User: How can a nanobody hold a surface where charged side chains lie among aromatic and aliphatic ones? The target is a PEGA domain-containing protein from Geothermobacter hydrogeniphilus, possibly just one domain of it.

Target sequence: MLVLLLFVAGCGGYYSGTTQKQTVSALQFVGNVDNARVVVDGAEPFSIASIQNYEIAPGKHSIKIYRGDRLLVNRVVFLGNHQTTEVRVP

Starting nanobody: QVQLVESGGGLVQAGGSLRLSCAASGITIAEFSLAWYRQDPGKQRALVARISILGDTTYDDSVKGRFTISRDNAKNTVHLQMNSLKPEDTAVYYCNAYNPNTNEDYWGQGTQVTVSS

Predicted complex (target, then binder):
């Protein structure tokens, strides 16, 4: 009888109470990070020096990177589940 | 068709406050450096306050601590809160939007601010 495998998986400490994490993707900023700030989807700017691996939901995203008011990068990226995409800063 | 439309000017007593607003259409201000200029009769326009694309502010020395520039990219507006007004603040105030990446440069028609003693 093929019953034992289901019971072992369902007992006690086998269910640690872990909440299933939502699917995430990431942007990884590389290159000349000095005095560069990023705007993702029109949100608040952030310094690249403070965040080098930016977790973000899968899907379409607008990425703008500035040094002062000079626009260095203006990209639309499409991220799949668990995808990390590199964004080079000139 | 790009338009910048100022509002909120008028007559106010010295020591009073005004809030100038500038509503933009035909552009998204998120791509622009925004500023307020003043013009006195017979003079060239002078910078009063500027707010960069990323929100950094600069003020003329005569208005520091009294005036505050702000931007609301979601509403496509820029504001100038003018506190502790003095008769010497009397001028026509102009909204300006400048994109340093395209050199687009737009101006409103101005709003009169008059501060009586």
């Amino acid at each position: 009888m093929l019953v034992l495998l289901l019971f072992v998986a369902g007992c006690g400490g086998y269910y640690s109470g872990t909440t299933q994490k939502q699917t995430v993707s990431a942007l990884q900023f590389v290159g000349n990070v000095d005095n560069a700030r990023v705007v993702v989807d029109g949100a608040e700017p952030f310094s690249i020096a403070s965040i080098q691996n930016y977790e973000i939901a899968p899907g379409k995203h607008s990425i703008k990177i500035y040094r002062g008011d000079r626009l260095l990068v203006n990209r639309v990226v499409f991220l799949g589940n668990h995808q990390t995409t590199e964004v080079r800063v000139p | 068709q790009v338009q910048l439309v100022e509002s909120g000017g008028g007559l106010v007593q010295a020591g009073g406050s005004l809030r100038l607003s500038c509503a933009a259409s035909g552009i998204t201000i998120a791509e622009f450096s925004l500023a307020w200029y003043r013009q006195d009769p017979g003079k060239q326009r002078a910078l009063v306050a500027r707010i960069s694309i990323l929100g950094d502010t600069t003020y003329d020395d005569s208005v520091k601590g009294r005036f505050t520039i702000s931007r609301d990219n979601a509403k496509n507006t820029v504001h100038l809160q003018m506190n502790s007004l003095k008769p010497e603040d009397t001028a026509v105030y102009y909204c300006n939007a400048y994109n340093p990446n395209t050199n687009e440069d737009y101006w409103g028609q101005g709003t009169q601010v008059t501060v009586s003693s």

Expert: It has to pair charges while fitting nonpolar groups together. The target presents Arg37, Val39, Lys64, Tyr66, Arg70 and Leu71 on strands, and Pro45 and Asp69 in loops. Every structure and outcome here is computed, and none is measured. Numbering runs sequentially along each chain, with no antibody scheme. All swaps are in the binder, and each step is compared with the baseline, the best design so far.

User: Binder Ile53, in CDR2, rests against the target's Tyr66 and Asp69, with a backbone hydrogen bond to Asp69. What does Ile53Val do?

Expert: It ranks lower, so the starting design stays. No reliable pose emerges. Losing a methyl group may loosen the fit, but there are no contacts to confirm that.

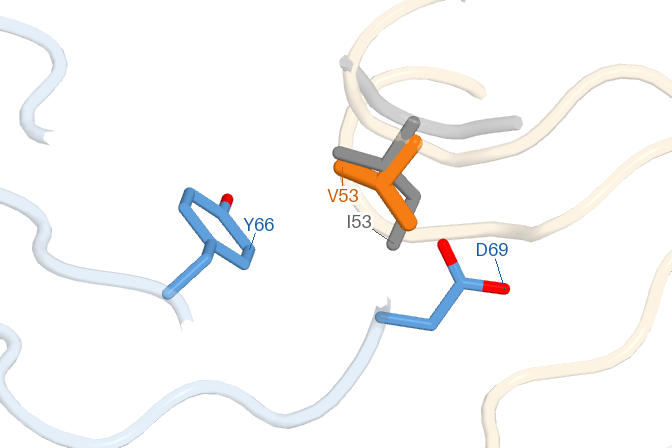
Ile53Val near Tyr66 and Asp69, with the old side chain gray, the new one orange and target residues blue. Only one of the repeated predictions is pictured each time, with dashes for its possible hydrogen bonds; some don't hold up in repeat predictions, and the text doesn't count them.

User: Ser52 in CDR2 grazes the target's Asp69. Pro100 in CDR3 leans on Asp69 and makes a backbone hydrogen bond to the target's Arg70. What about Ser52Gly with Pro100Gly?

Expert: The pair is predicted to be deleterious, and the binder's placement becomes uncertain. Glycines may leave the loops too flexible, though neither swap can be blamed individually.

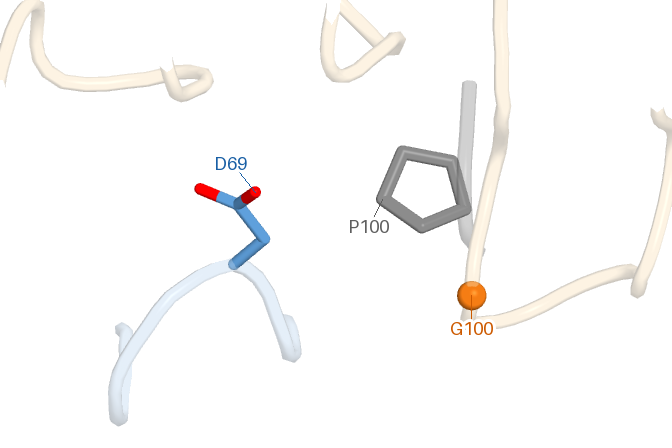
Pro100Gly beside the target's Asp69.

User: And Ser52Asn with Ile53Tyr, changing both CDR2 residues beside the target's Asp69?

Expert: This ranks far lower, without a dependable pose. Both side chains grow, so crowding is plausible.

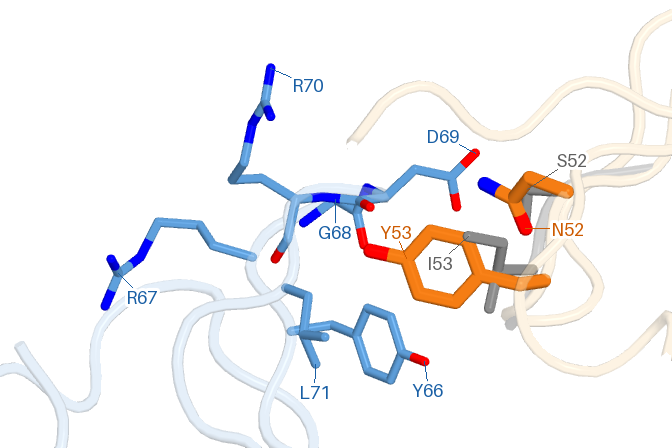
Ile53Tyr and Ser52Asn, overlaid on the earlier pose, near target residues Tyr66 through Leu71.

User: Ser33 in CDR1 only brushes the target's Asp69. How does Ser33Arg fare?

Expert: The modelled interface improves, and Arg33 joins the baseline. It forms a salt bridge with Asp69. The likely advantage is a long, positively charged side chain that reaches a carboxylate serine could hardly engage.

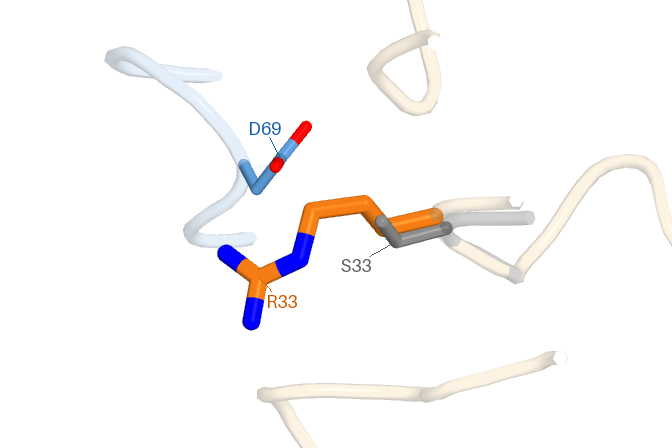
Ser33Arg beside the target's Asp69.

User: With Arg33 present, Ile53 still contacts the target's Tyr66 and Asp69. What does Ile53Val do now?

Expert: It is predicted to be neutral, so the baseline keeps Ile53. Valine preserves those contacts and the backbone hydrogen bond. Arg33 gains close contact with Asp69, while binder Asn101 loses its hydrogen bond to that residue's backbone. Perhaps Arg33 anchors the binder enough to tolerate the smaller side chain.

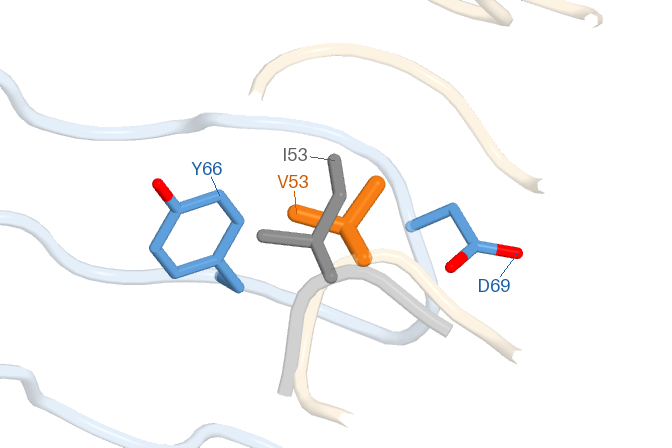
Ile53Val near the target's Tyr66 and Asp69.

User: Glu31 in CDR1 starts out paired with the target's Lys64, but has no steady partner in this baseline. Asp56 in CDR2 forms a salt bridge with the target's Arg37. What about Glu31Tyr with Asp56Trp?

Expert: The variant underperforms badly in silico and has no trustworthy pose. Tryptophan cannot replace the negative charge facing Arg37, which may matter, but the tyrosine could also contribute.

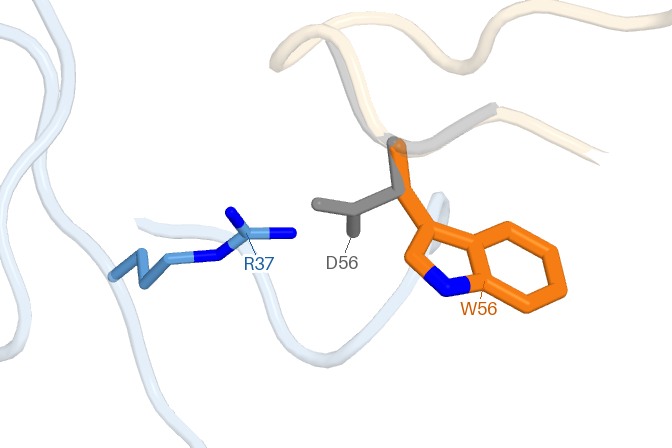
Asp56Trp, overlaid on the earlier pose, beside the target's Arg37.

User: Leu54 in CDR2 nestles against the target's Arg37, Pro45 and Tyr66. What if Leu54Phe accompanies Glu31Tyr at that unpartnered CDR1 position?

Expert: That is computed to be strongly unfavorable, with no convincing placement. A rigid ring may not fit where leucine does. Since Glu31Tyr appears in both this pair and the previous one, it remains a suspect too.

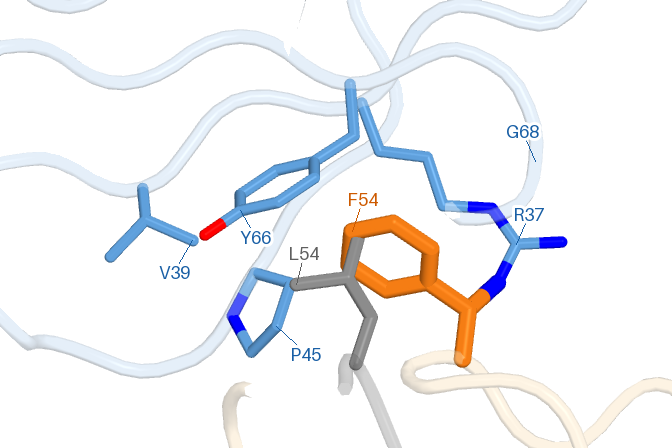
Leu54Phe among the target's Arg37, Val39, Pro45 and Tyr66.

User: Asn101 in CDR3 lies against the target's Arg70 and Leu71 and hydrogen-bonds to the backbone of Asp69 and Leu71. What about Asn101Arg together with Asp56Ile, at the salt bridge to Arg37?

Expert: The design ranks much lower, and its pose is unresolved. It removes an acid near the target's Arg37 and adds a positive charge near Arg70. Either change could be costly.

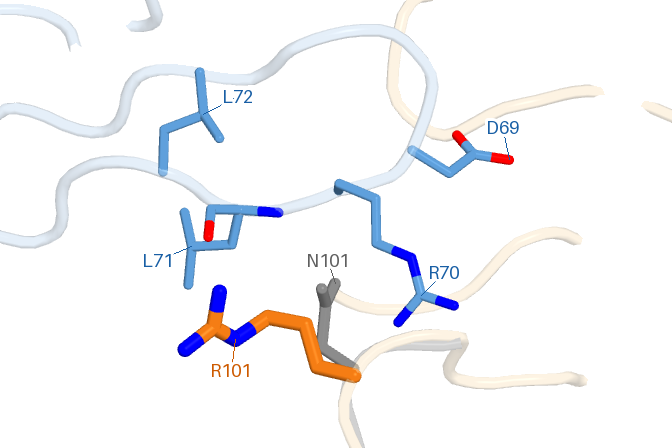
Asn101Arg, overlaid on the earlier pose, near the target's Asp69, Arg70, Leu71 and Leu72.

User: Ser52 still skims the target's Asp69, and Ile53 sits against Tyr66 and Asp69. What happens with Ser52Ala plus Ile53Val?

Expert: The pair is predicted to be beneficial, and both enter the baseline alongside Arg33. Ala52 touches Asp69 just as lightly, and Val53 keeps isoleucine's contacts. Again Arg33 settles against Asp69, and Asn101 loses its bond to that residue's backbone. Valine alone is neutral on the same baseline, which points to alanine or the combination, though the contacts do not explain the gain.

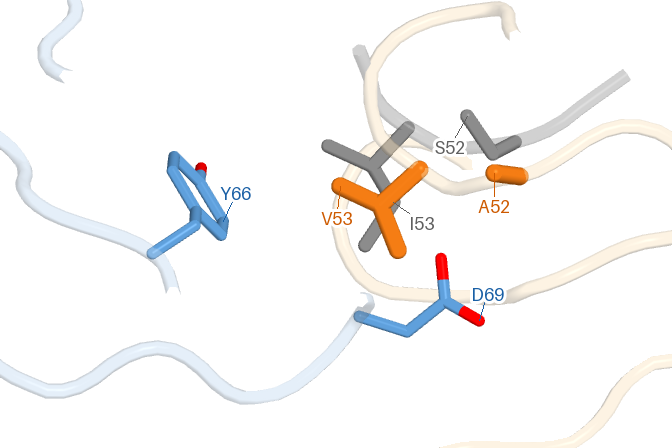
Ile53Val and Ser52Ala near the target's Tyr66 and Asp69.

User: Val53 now holds the spot against the target's Tyr66 and Asp69. What does Val53Lys do?

Expert: The modelled interface deteriorates sharply, leaving no reliable pose. Although lysine could in principle pair with Asp69, a long, charged chain probably suits this close-fitting spot poorly.

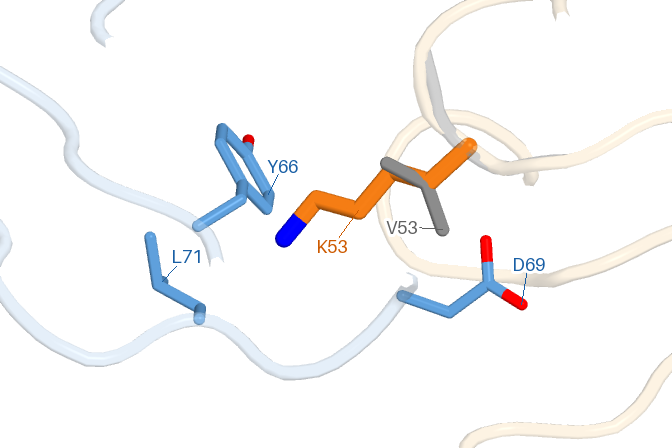
Val53Lys, overlaid on the earlier pose, near the target's Tyr66, Asp69 and Leu71.

User: And Val53Leu, against the same target residues?

Expert: It ranks far lower. Yet leucine keeps the contacts with Tyr66 and Asp69 and the backbone hydrogen bond. Arg33 even regains its salt bridge to Asp69, and Asn101 its bond to that residue's backbone. The contacts therefore do not account for the drop. One possibility is that the position prefers branching at the beta carbon, which valine and isoleucine share.

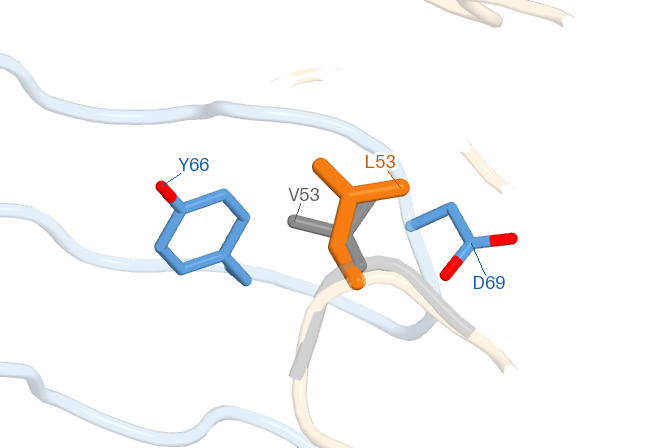
Val53Leu near the target's Tyr66 and Asp69.

User: In this baseline, Pro100 touches the target's Asp69 and Arg70 and keeps its backbone hydrogen bond to Arg70. What about Pro100Leu?

Expert: It is predicted to be strongly deleterious. Leu100 retains the hydrogen bond and the contact with Asp69 but no longer lies against Arg70. The larger side chain may keep CDR3 from seating closely.

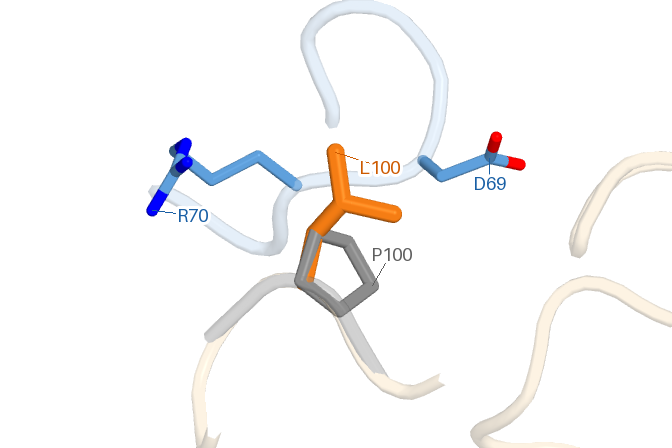
Pro100Leu near the target's Asp69 and Arg70.

User: Leu54 meets the target's Arg37, Pro45 and Tyr66, while Asn101 meets Arg70 and Leu71 and bonds to the Leu71 backbone. How do Leu54Trp and Asn101Gln fare together?

Expert: They underperform by a wide margin in silico, and no clear pose is found. Tryptophan may be too bulky, or glutamine's extra carbon may misplace the amide. This step cannot separate the two.

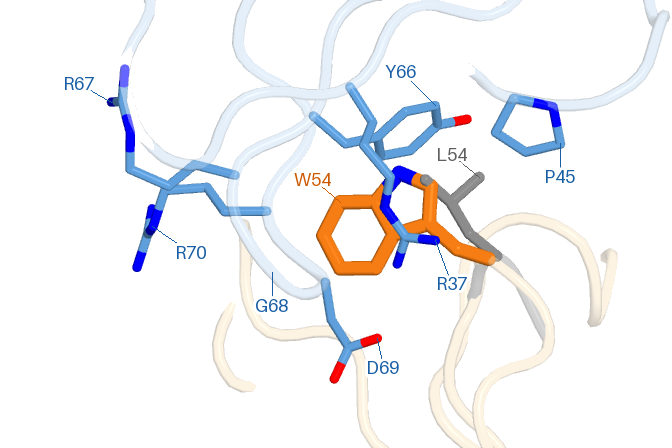
Leu54Trp, overlaid on the earlier pose, near the target's Arg37, Pro45, Tyr66 and Asp69.

User: Back at Pro100, beside the target's Asp69 and Arg70, what does Pro100Ala do?

Expert: It is computed to be favorable, and Ala100 is carried into the baseline. Alanine keeps both contacts and the backbone hydrogen bond to Arg70, so no new interaction explains the gain. It may let the loop relax while avoiding leucine's bulk and glycine's floppiness.

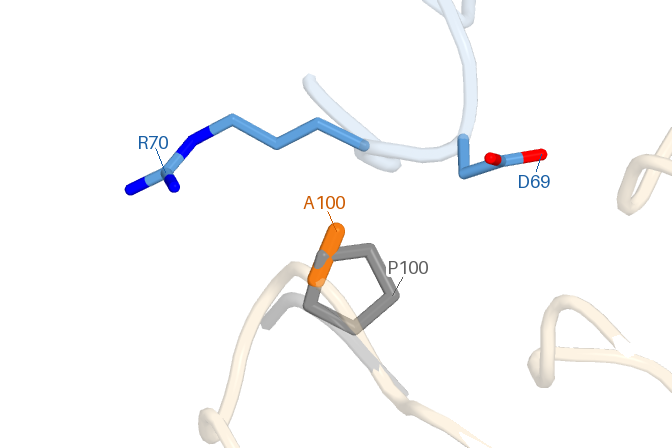
Pro100Ala near the target's Asp69 and Arg70.

User: What about Val53Tyr on its own, where valine contacts the target's Tyr66 and Asp69?

Expert: It ranks much lower and yields no dependable pose. The ring is probably too large here, consistent with the earlier result for tyrosine alongside Ser52Asn.

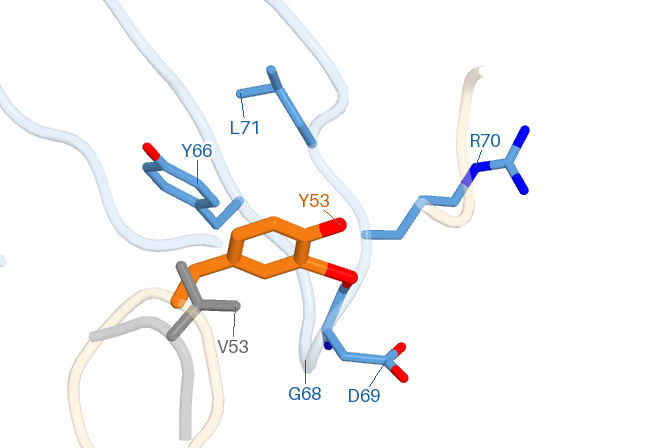
Val53Tyr near the target's Tyr66, Asp69, Arg70 and Leu71.

User: And Leu54Tyr, where leucine lies among the target's Arg37, Pro45 and Tyr66?

Expert: The modelled interface deteriorates greatly, and the placement is uncertain. This swap stands alone, so the loss belongs to position 54. Together with the phenylalanine and tryptophan variants, it suggests that an aromatic ring fits this space poorly.

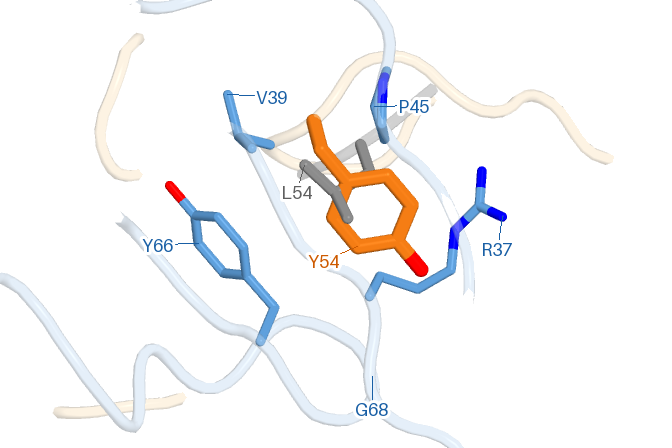
Leu54Tyr among the target's Arg37, Val39, Pro45 and Tyr66.

User: Which design comes out best overall?

Expert: The one carrying Ser33Arg, Ser52Ala, Ile53Val and Pro100Ala. It ranks far higher than the start, although its predicted interface is only moderately confident.

Final nanobody: QVQLVESGGGLVQAGGSLRLSCAASGITIAEFRLAWYRQDPGKQRALVARIAVLGDTTYDDSVKGRFTISRDNAKNTVHLQMNSLKPEDTAVYYCNAYNANTNEDYWGQGTQVTVSS

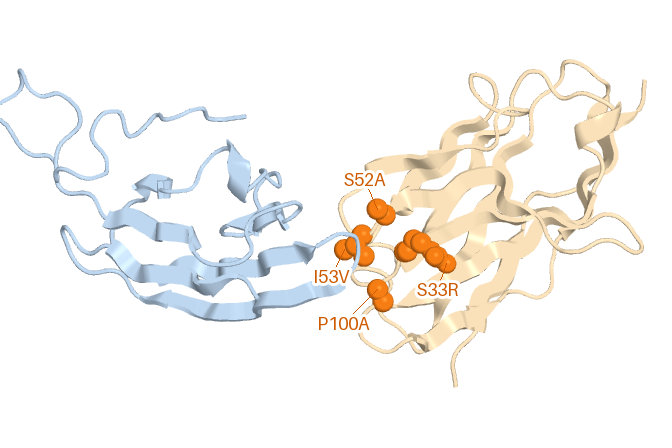
The whole final complex, with the target pale blue, the binder pale orange and side chains that differ from the start as orange spheres.

User: So what does this target want from a binder?

Expert: The predictions favor a close fit around the target's Tyr66 and Asp69, flanked by complementary charges. Binder position 33 favors arginine, which lies against Asp69 in the final model, though its salt bridge comes and goes. Position 53 suits a compact, beta-branched side chain, and position 54 suits leucine against the target's Arg37, Pro45 and Tyr66. Alanine is favored at 100, and at 52 in combination with Val53.

Binder Asp56 pairs with the target's Arg37, and Asn101 bonds to the backbone of the target's Leu71. In the final model, binder Glu31 pairs with the target's Lys64 and hydrogen-bonds to Tyr66. All three look worth keeping, though they are only ever swapped alongside other residues.

The predictions disfavor aromatic rings at 53 and 54, lysine or leucine at 53, leucine at 100, and glycines at 52 and 100 together. Even a swap that preserves the contacts can rank far lower, so side-chain shape appears to matter as much as having a partner.